A nanobody against an Imm33 domain-containing immunity protein

The surface that the nanobody covered was a patch of beta strands, with adjoining loops and a short stretch of helix, on an Imm33 domain-containing immunity protein from Ornithinimicrobium. It mixed acidic side chains with aromatic and aliphatic ones. All structures and binding effects described here were predictions, obtained by evaluating computer-generated interfaces, and none was measured.

The target sequence, which may be a single domain of the protein: MELDAARVARIYGSPLHLPDPSEMLGLAQDAREEAWPLNGLRHRPEGGACGWFVWAGEELSADPDFFRPVHVGHLATRCPSVLPYLGLAPGWRFLIAPGYEDVWCDPSLLSPVVRRW

The starting nanobody, a VHH of 124 residues: QVQLQESGGGLVQAGESLRLSCAASGRNLRYLNSGWFRQAPGKEREFVASITGVKGKTYAMDFVKGRFTISRDNSKNTLYLQMNSLKPEDTAVYYCAAERLSRLDPSRFLADSWGQGTQVTVSS

Here is the predicted structure of the unmutated complex.
Amino acid sequence: MELDAARVARIYGSPLHLPDPSEMLGLAQDAREEAWPLNGLRHRPEGGACGWFVWAGEELSADPDFFRPVHVGHLATRCPSVLPYLGLAPGWRFLIAPGYEDVWCDPSLLSPVVRRW
Amino acid sequence: QVQLQESGGGLVQAGESLRLSCAASGRNLRYLNSGWFRQAPGKEREFVASITGVKGKTYAMDFVKGRFTISRDNSKNTLYLQMNSLKPEDTAVYYCAAERLSRLDPSRFLADSWGQGTQVTVSS
Repeated sequence: MELDAARVARIYGSPLHLPDPSEMLGLAQDAREEAWPLNGLRHRPEGGACGWFVWAGEELSADPDFFRPVHVGHLATRCPSVLPYLGLAPGWRFLIAPGYEDVWCDPSLLSPVVRRW
Repeated sequence: QVQLQESGGGLVQAGESLRLSCAASGRNLRYLNSGWFRQAPGKEREFVASITGVKGKTYAMDFVKGRFTISRDNSKNTLYLQMNSLKPEDTAVYYCAAERLSRLDPSRFLADSWGQGTQVTVSS
């Protein structure tokens, strides 16, 4: 919901950058509601991708198959708890669990580093 | 922000044991990687041991392997270092450290946050 995303962006001081439901994001195979903690990081949007990558647990793999493309609109059934954070601008990250929230900006995500998926 | 406060250092004889504690506040150690570093006079700060947040996997340097054990109590949000069979070479200021999970560069523990340190002195 746009109201929840606007609130999160305002609280943490991010510009609001809502993705279109038809855009793609990277979703790790084991990422689903209750697979706490749920994580996200956002690169610059490009080529129909909104820039988000969402995964579960404590490790971010360099395996090229770690993430697979899914539409933003389908995320509501897989991981509804992440939806309020998807309005955070490129360069932002989140880590969430029941009763726990960590949201921060990592400017290195805006760098043209090629070691990503 | 996580705040880290070490305790449990002191003066002991070679062969004795100490248990260091690191109380964390502001953030939950379950969702951070945390660990211990040490710095002897005139030397660079060096990694000792770490424990991952969710799975609790532990890593320790060879020079302490078998003698030091890292552990964490999530209910107290506290990290521990049990130091057995202490040697004069273990004399150093011991620092608690933490970093966020899932770093973009999955290199070694690089620490985003530090405690103030606790002195451990081992006499021969």

Residues are numbered sequentially along each chain, without an antibody numbering scheme. At the start, the binder's CDR1 lay against target P37, L95, A97, Y100 and D102. CDR2 met the target loop carrying E58, and CDR3 reached from that loop across target W55, R93, D102 and W104 to L109 in the helix. A script chose the replacements, all of them in the binder. Each mutant was made from the best design so far, called the baseline, and compared with it.

The first mutant combined R27G in CDR1 with S102G in CDR3 and was a poorer predicted binder than the start. Binder R27 had packed against target D102 and formed a salt bridge with it, whereas the glycine only grazed target Y100. Binder S102 had packed against target W55 and hydrogen bonded to W55 and to the backbone of E58. Glycine gave up those contacts but kept the main-chain hydrogen bonds to target E58 and R93. Either loss could have caused the decline.

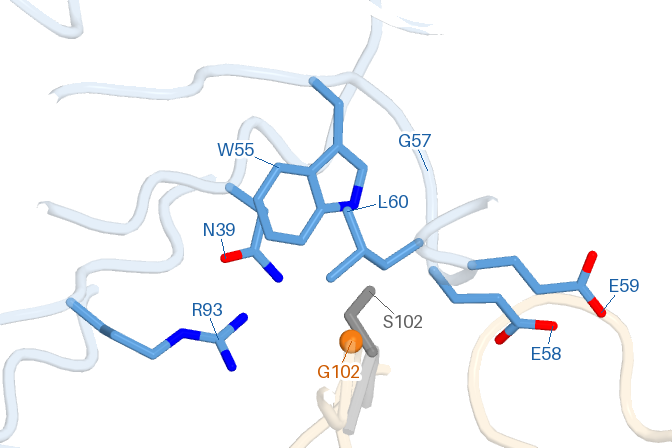
S102G is shown near target W55, E58 and R93, with the old side chain gray, the new one orange and target residues blue, as in all the close-ups. Here and below, any dashes link polar atoms that lie close in one sampled model; the description keeps to bonds found in a majority of the models.

R100Y and D105E, both in CDR3, were together predicted to be very harmful. Binder R100 had formed a salt bridge with target D102 and lain against target W104, while binder D105 had no consistent contact. The mutant could not be placed reliably on the target. Tyrosine cannot supply the arginine's positive charge, which made R100Y the likelier cause, although the pair did not isolate it.

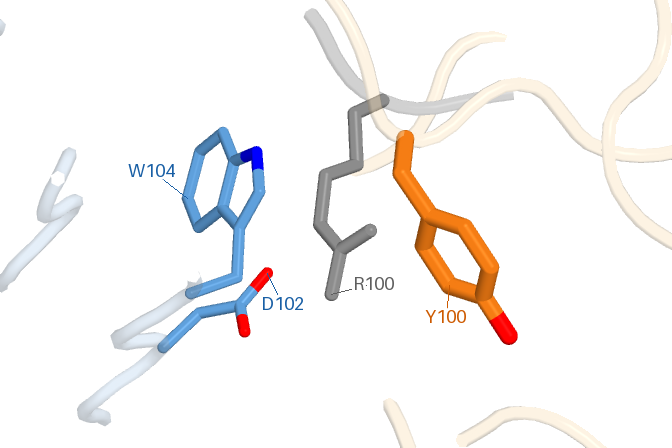
R100Y is shown beside target D102 and W104, with the mutant laid onto the earlier design's pose.

G53R, alone in CDR2, underperformed badly in silico. The backbone of binder G53 had hydrogen bonded to target E58, and with arginine there the binding mode became uncertain. A positive charge might seem suited to a neighboring glutamate, but glycine allows close approach and backbone angles that other residues find costly. The arginine may have crowded the site or bent the loop.

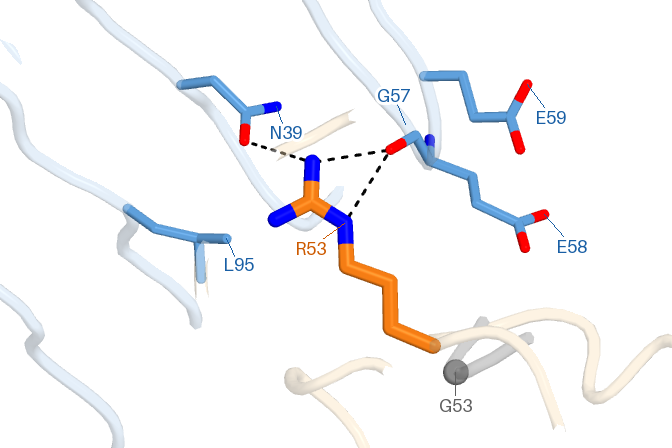
G53R is shown with target N39, G57, E58, E59 and L95.

Pairing G53R with R100N also gave a much poorer predicted binder, again without a dependable pose. Besides altering the glycine next to target E58, this mutant traded the binder arginine that bridged to target D102 for a short, neutral amide. Since G53R had been very damaging by itself, the result said little about R100N.

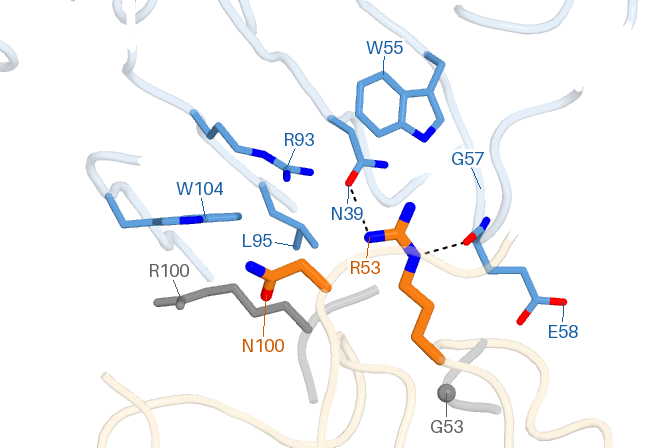
G53R and R100N are shown among target residues including E58, R93, L95 and W104.

The neighboring CDR3 replacements L101K and S102Q were predicted to do great harm. Binder L101 had packed against target E58 and L95, beside the hydrogen bonds of binder S102, and no convincing complex emerged for the mutant. Lysine may have put a charge into a partly nonpolar contact, or glutamine may have been too long for the space by target W55. The two effects could not be separated.

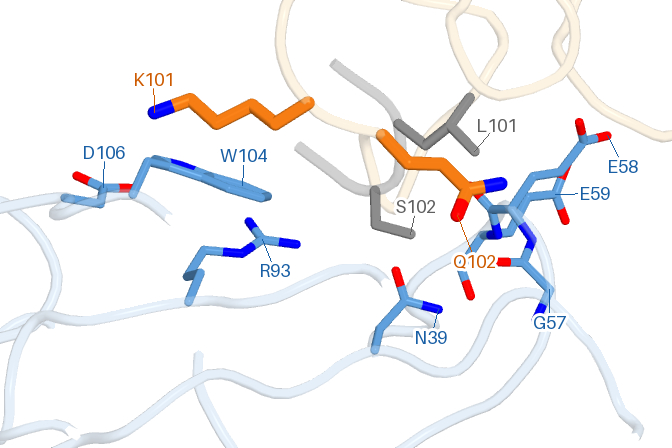
S102Q and L101K are shown near target N39, E58, E59 and R93, with the mutant laid onto the earlier design's pose.

With S102E as its only replacement, the next mutant underperformed the baseline in silico by a wide margin. The serine's hydrogen bonds to target W55, E58 and R93 were gone, including those made through the main chain, and the glutamate merely brushed target L60 and R93. A long, negatively charged side chain was probably a poor match for a confined site beside the acidic target residues E58 and E59.

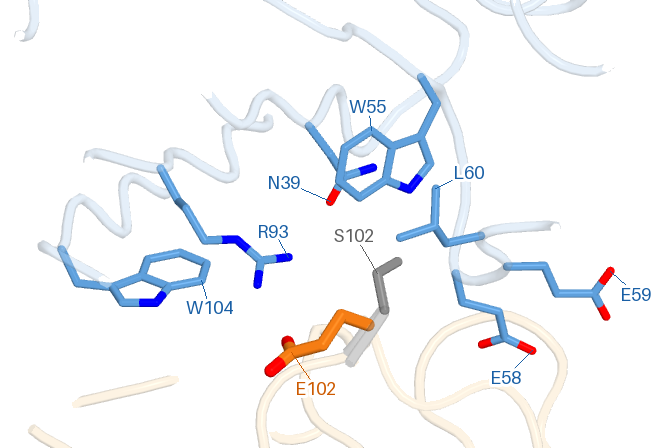
S102E is shown with target residues including W55, E58, E59, L60 and R93.

V54I in CDR2, combined with S102G, was predicted to be harmful. The isoleucine did what binder V54 had done, packing against target P37 and E58 and hydrogen bonding to E58 through its backbone. Glycine at binder position 102 again kept only its main-chain bonds. That pattern pointed to the missing serine side chain, though neither replacement was tested alone.

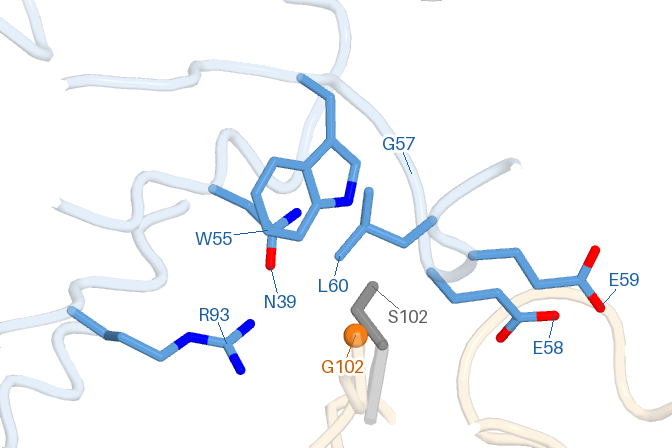
S102G is shown with target N39, W55, the G57 to L60 loop and R93.

The single CDR1 replacement N28S outperformed the baseline in silico. Binder N28 had packed against target Y100, and the smaller serine did the same. The visible difference was next door, where binder R27 gained a hydrogen bond to the backbone of target E101. The serine may have let the loop settle so that the arginine could reach it. This mutant became the baseline.

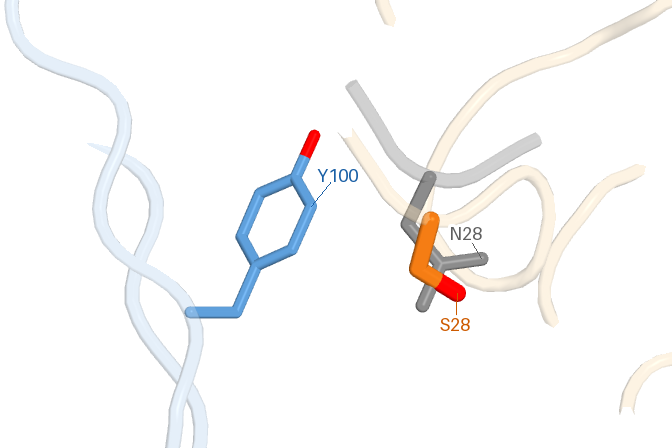
N28S is shown beside target Y100.

On that background, Y31I in CDR1 together with S102E made a far poorer predicted binder. Binder Y31 had spread its ring over target P37, L95, A97 and Y100, a largely nonpolar patch that a shorter, branched isoleucine might cover less well. The mutant had no trustworthy pose. S102E had already been very damaging alone, however, so the effect of Y31I remained unknown.

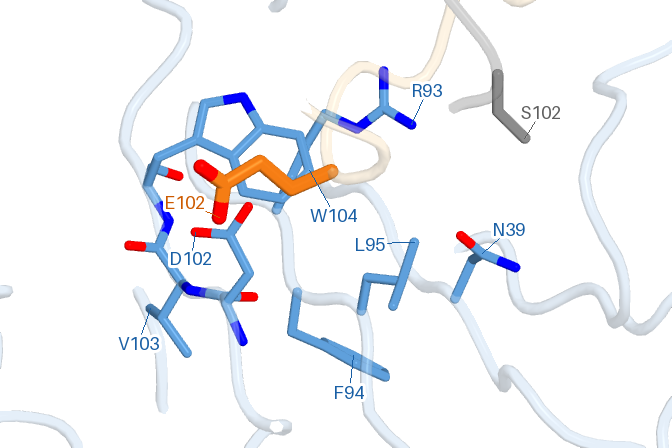
S102E is shown near target N39, R93, L95 and W104, with the mutant laid onto the earlier design's pose.

L101M and S102N in CDR3 were jointly predicted to be helpful. The methionine kept the leucine's packing against target E58 but not against L95. Like the serine, the asparagine packed against target W55, hydrogen bonded to it and made main-chain bonds to target E58 and R93. In place of the serine's side-chain bond to the E58 backbone, it bonded to target N39 and to the backbone of G57, E59 and L60, and it also packed against E58 and E59. Elsewhere, binder G53 lost its hydrogen bond to target E58.

An asparagine amide can both donate and accept hydrogen bonds, and it is uncharged and shorter than glutamine or glutamate. That fit with the target loop plausibly explained the gain, but methionine's share was not isolated. Both replacements joined N28S in the baseline.

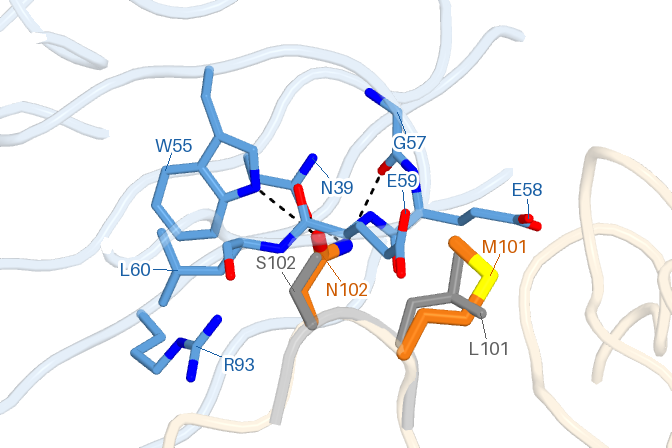
S102N and L101M are shown with target N39, W55, the G57 to L60 loop and R93.

T52N in CDR2 with R100I in CDR3 underperformed this baseline severely in silico. Binder T52 had hydrogen bonded to target E58, and binder R100 had paired with target D102. The mutant's position on the target was left in doubt. Asparagine can still form hydrogen bonds, if with a different reach, whereas isoleucine cannot form a salt bridge, but this pair could not apportion the damage.

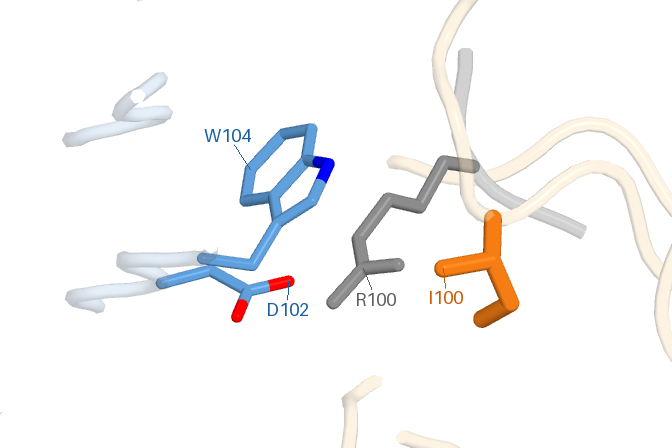
R100I is shown beside target D102 and W104.

R100D by itself was predicted to be highly harmful. It put a negative charge where the binder's arginine had met target D102, and removed the long side chain that had rested on target W104. No reliable complex was obtained. Repulsion between the aspartates may have added to the loss of the salt bridge and the packing.

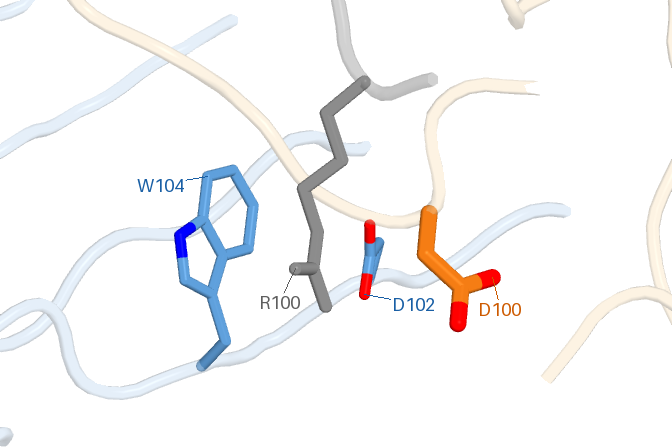
R100D is shown beside target D102 and W104, with the mutant laid onto the earlier design's pose.

A much poorer predicted binder came from Y31D alone, and its binding mode was unresolved. The binder's tyrosine had covered target P37, L95, A97 and Y100. Aspartate offers little surface for such packing, and its charge is costly to bury, so this patch probably needed a larger, less polar partner.

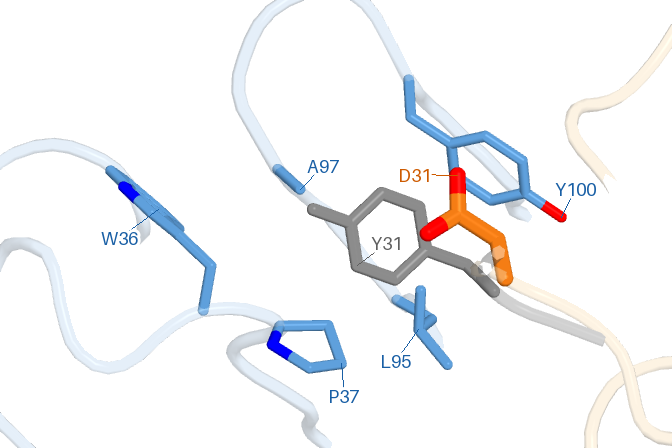
Y31D is shown with target W36, P37, L95, A97 and Y100, with the mutant laid onto the earlier design's pose.

R100I, this time without a companion, underperformed heavily in silico. The arginine's contacts with target D102 and W104 gave way to an uncertain pose. Isoleucine is uncharged, so repulsion was not needed for a large loss at this position, and hydrophobic bulk did not appear to substitute for arginine's charge and reach. This replacement could also have accounted for the earlier result with T52N.

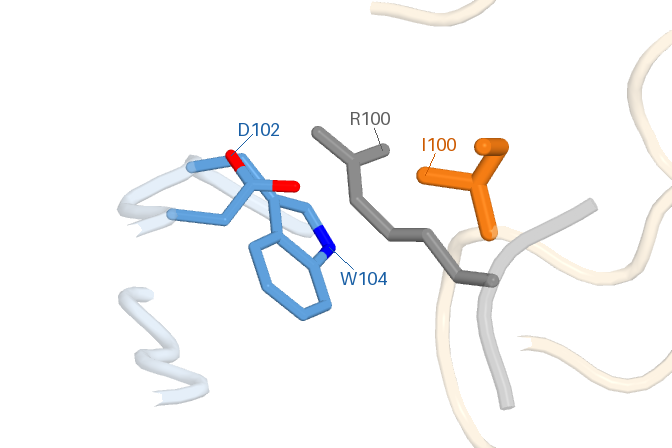
R100I is shown with target D102 and W104.

V54K and R100T in combination were predicted to be strongly harmful, and the mutant could not be positioned with confidence. Binder V54 had packed against target P37 and E58, and lysine brought a long, charged side chain to that contact. Threonine removed the arginine that paired with target D102. Given the single replacements at binder position 100, that loss may have been enough, leaving the effect of V54K unsettled.

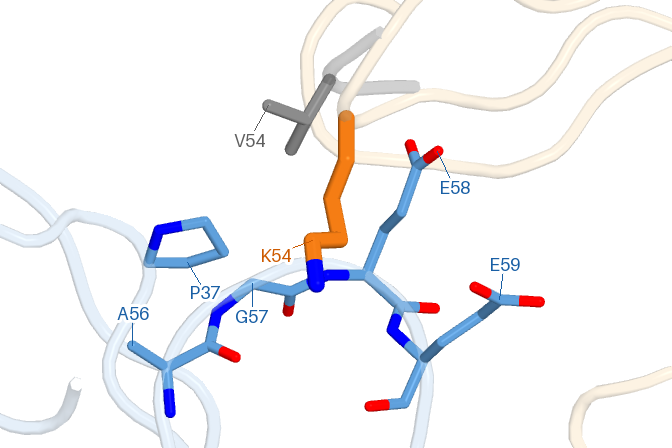
V54K is shown near target P37, G57, E58 and E59, with the mutant laid onto the earlier design's pose.

The CDR1 pair R27T and Y31F produced a far poorer predicted binder, with no well-defined pose. Binder R27 had supplied a salt bridge to target D102 and a hydrogen bond to the backbone of target E101, and threonine lacks its charge and length. Phenylalanine retained the ring that binder Y31 had laid on the nonpolar patch and dropped only the hydroxyl. Chemistry made R27T the more likely cause, but a role for the hydroxyl could not be excluded.

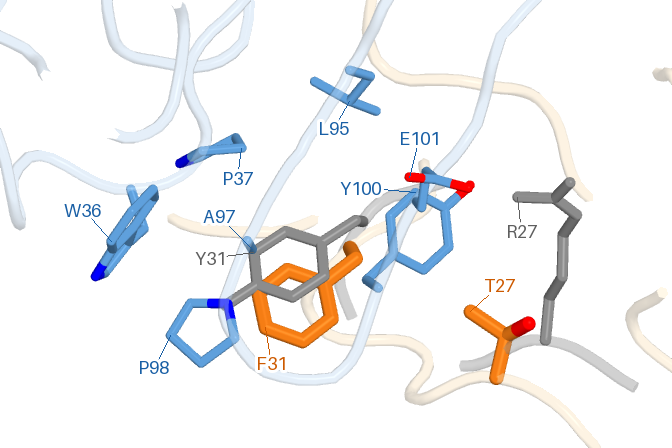
Y31F and R27T are shown with target residues including P37, L95, A97, Y100 and E101.

The best design overall carried N28S, L101M and S102N. It was a far better predicted binder than the start, and its interface was modelled with confidence.

Its sequence: QVQLQESGGGLVQAGESLRLSCAASGRSLRYLNSGWFRQAPGKEREFVASITGVKGKTYAMDFVKGRFTISRDNSKNTLYLQMNSLKPEDTAVYYCAAERMNRLDPSRFLADSWGQGTQVTVSS

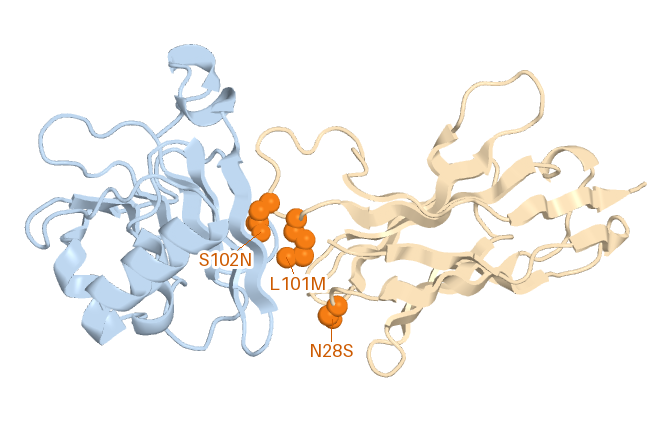
The whole final complex is shown with the target pale blue, the binder pale orange and the side chains that differ from the start as orange spheres.

The predictions favored a binder that met target D102 with arginines. The case was firmest for binder R100, which also lay against target W104: every mutant that replaced it fared far worse, including the single changes to aspartate and isoleucine. Binder R27 also seemed worth keeping, though it was only replaced in pairs, and serine was preferred to asparagine beside it at position 28. Over target P37, L95, A97 and Y100, the predictions favored retaining tyrosine at binder position 31 and avoiding aspartate.

Around target E58, the favored binder kept T52, V54 and K55 in contact and glycine at position 53, where arginine was very costly. At binder position 102, the best predicted fit was a compact, neutral side chain able to hydrogen bond with target N39, W55 and the loop backbone, namely asparagine alongside methionine at 101. Glutamate at 102 was a replacement to avoid, and glycine and glutamine appeared only in poorer double mutants. At the edge of the site, binder L104 packed against target L109 and bonded through its backbone to target R116, but its preferences were never tested.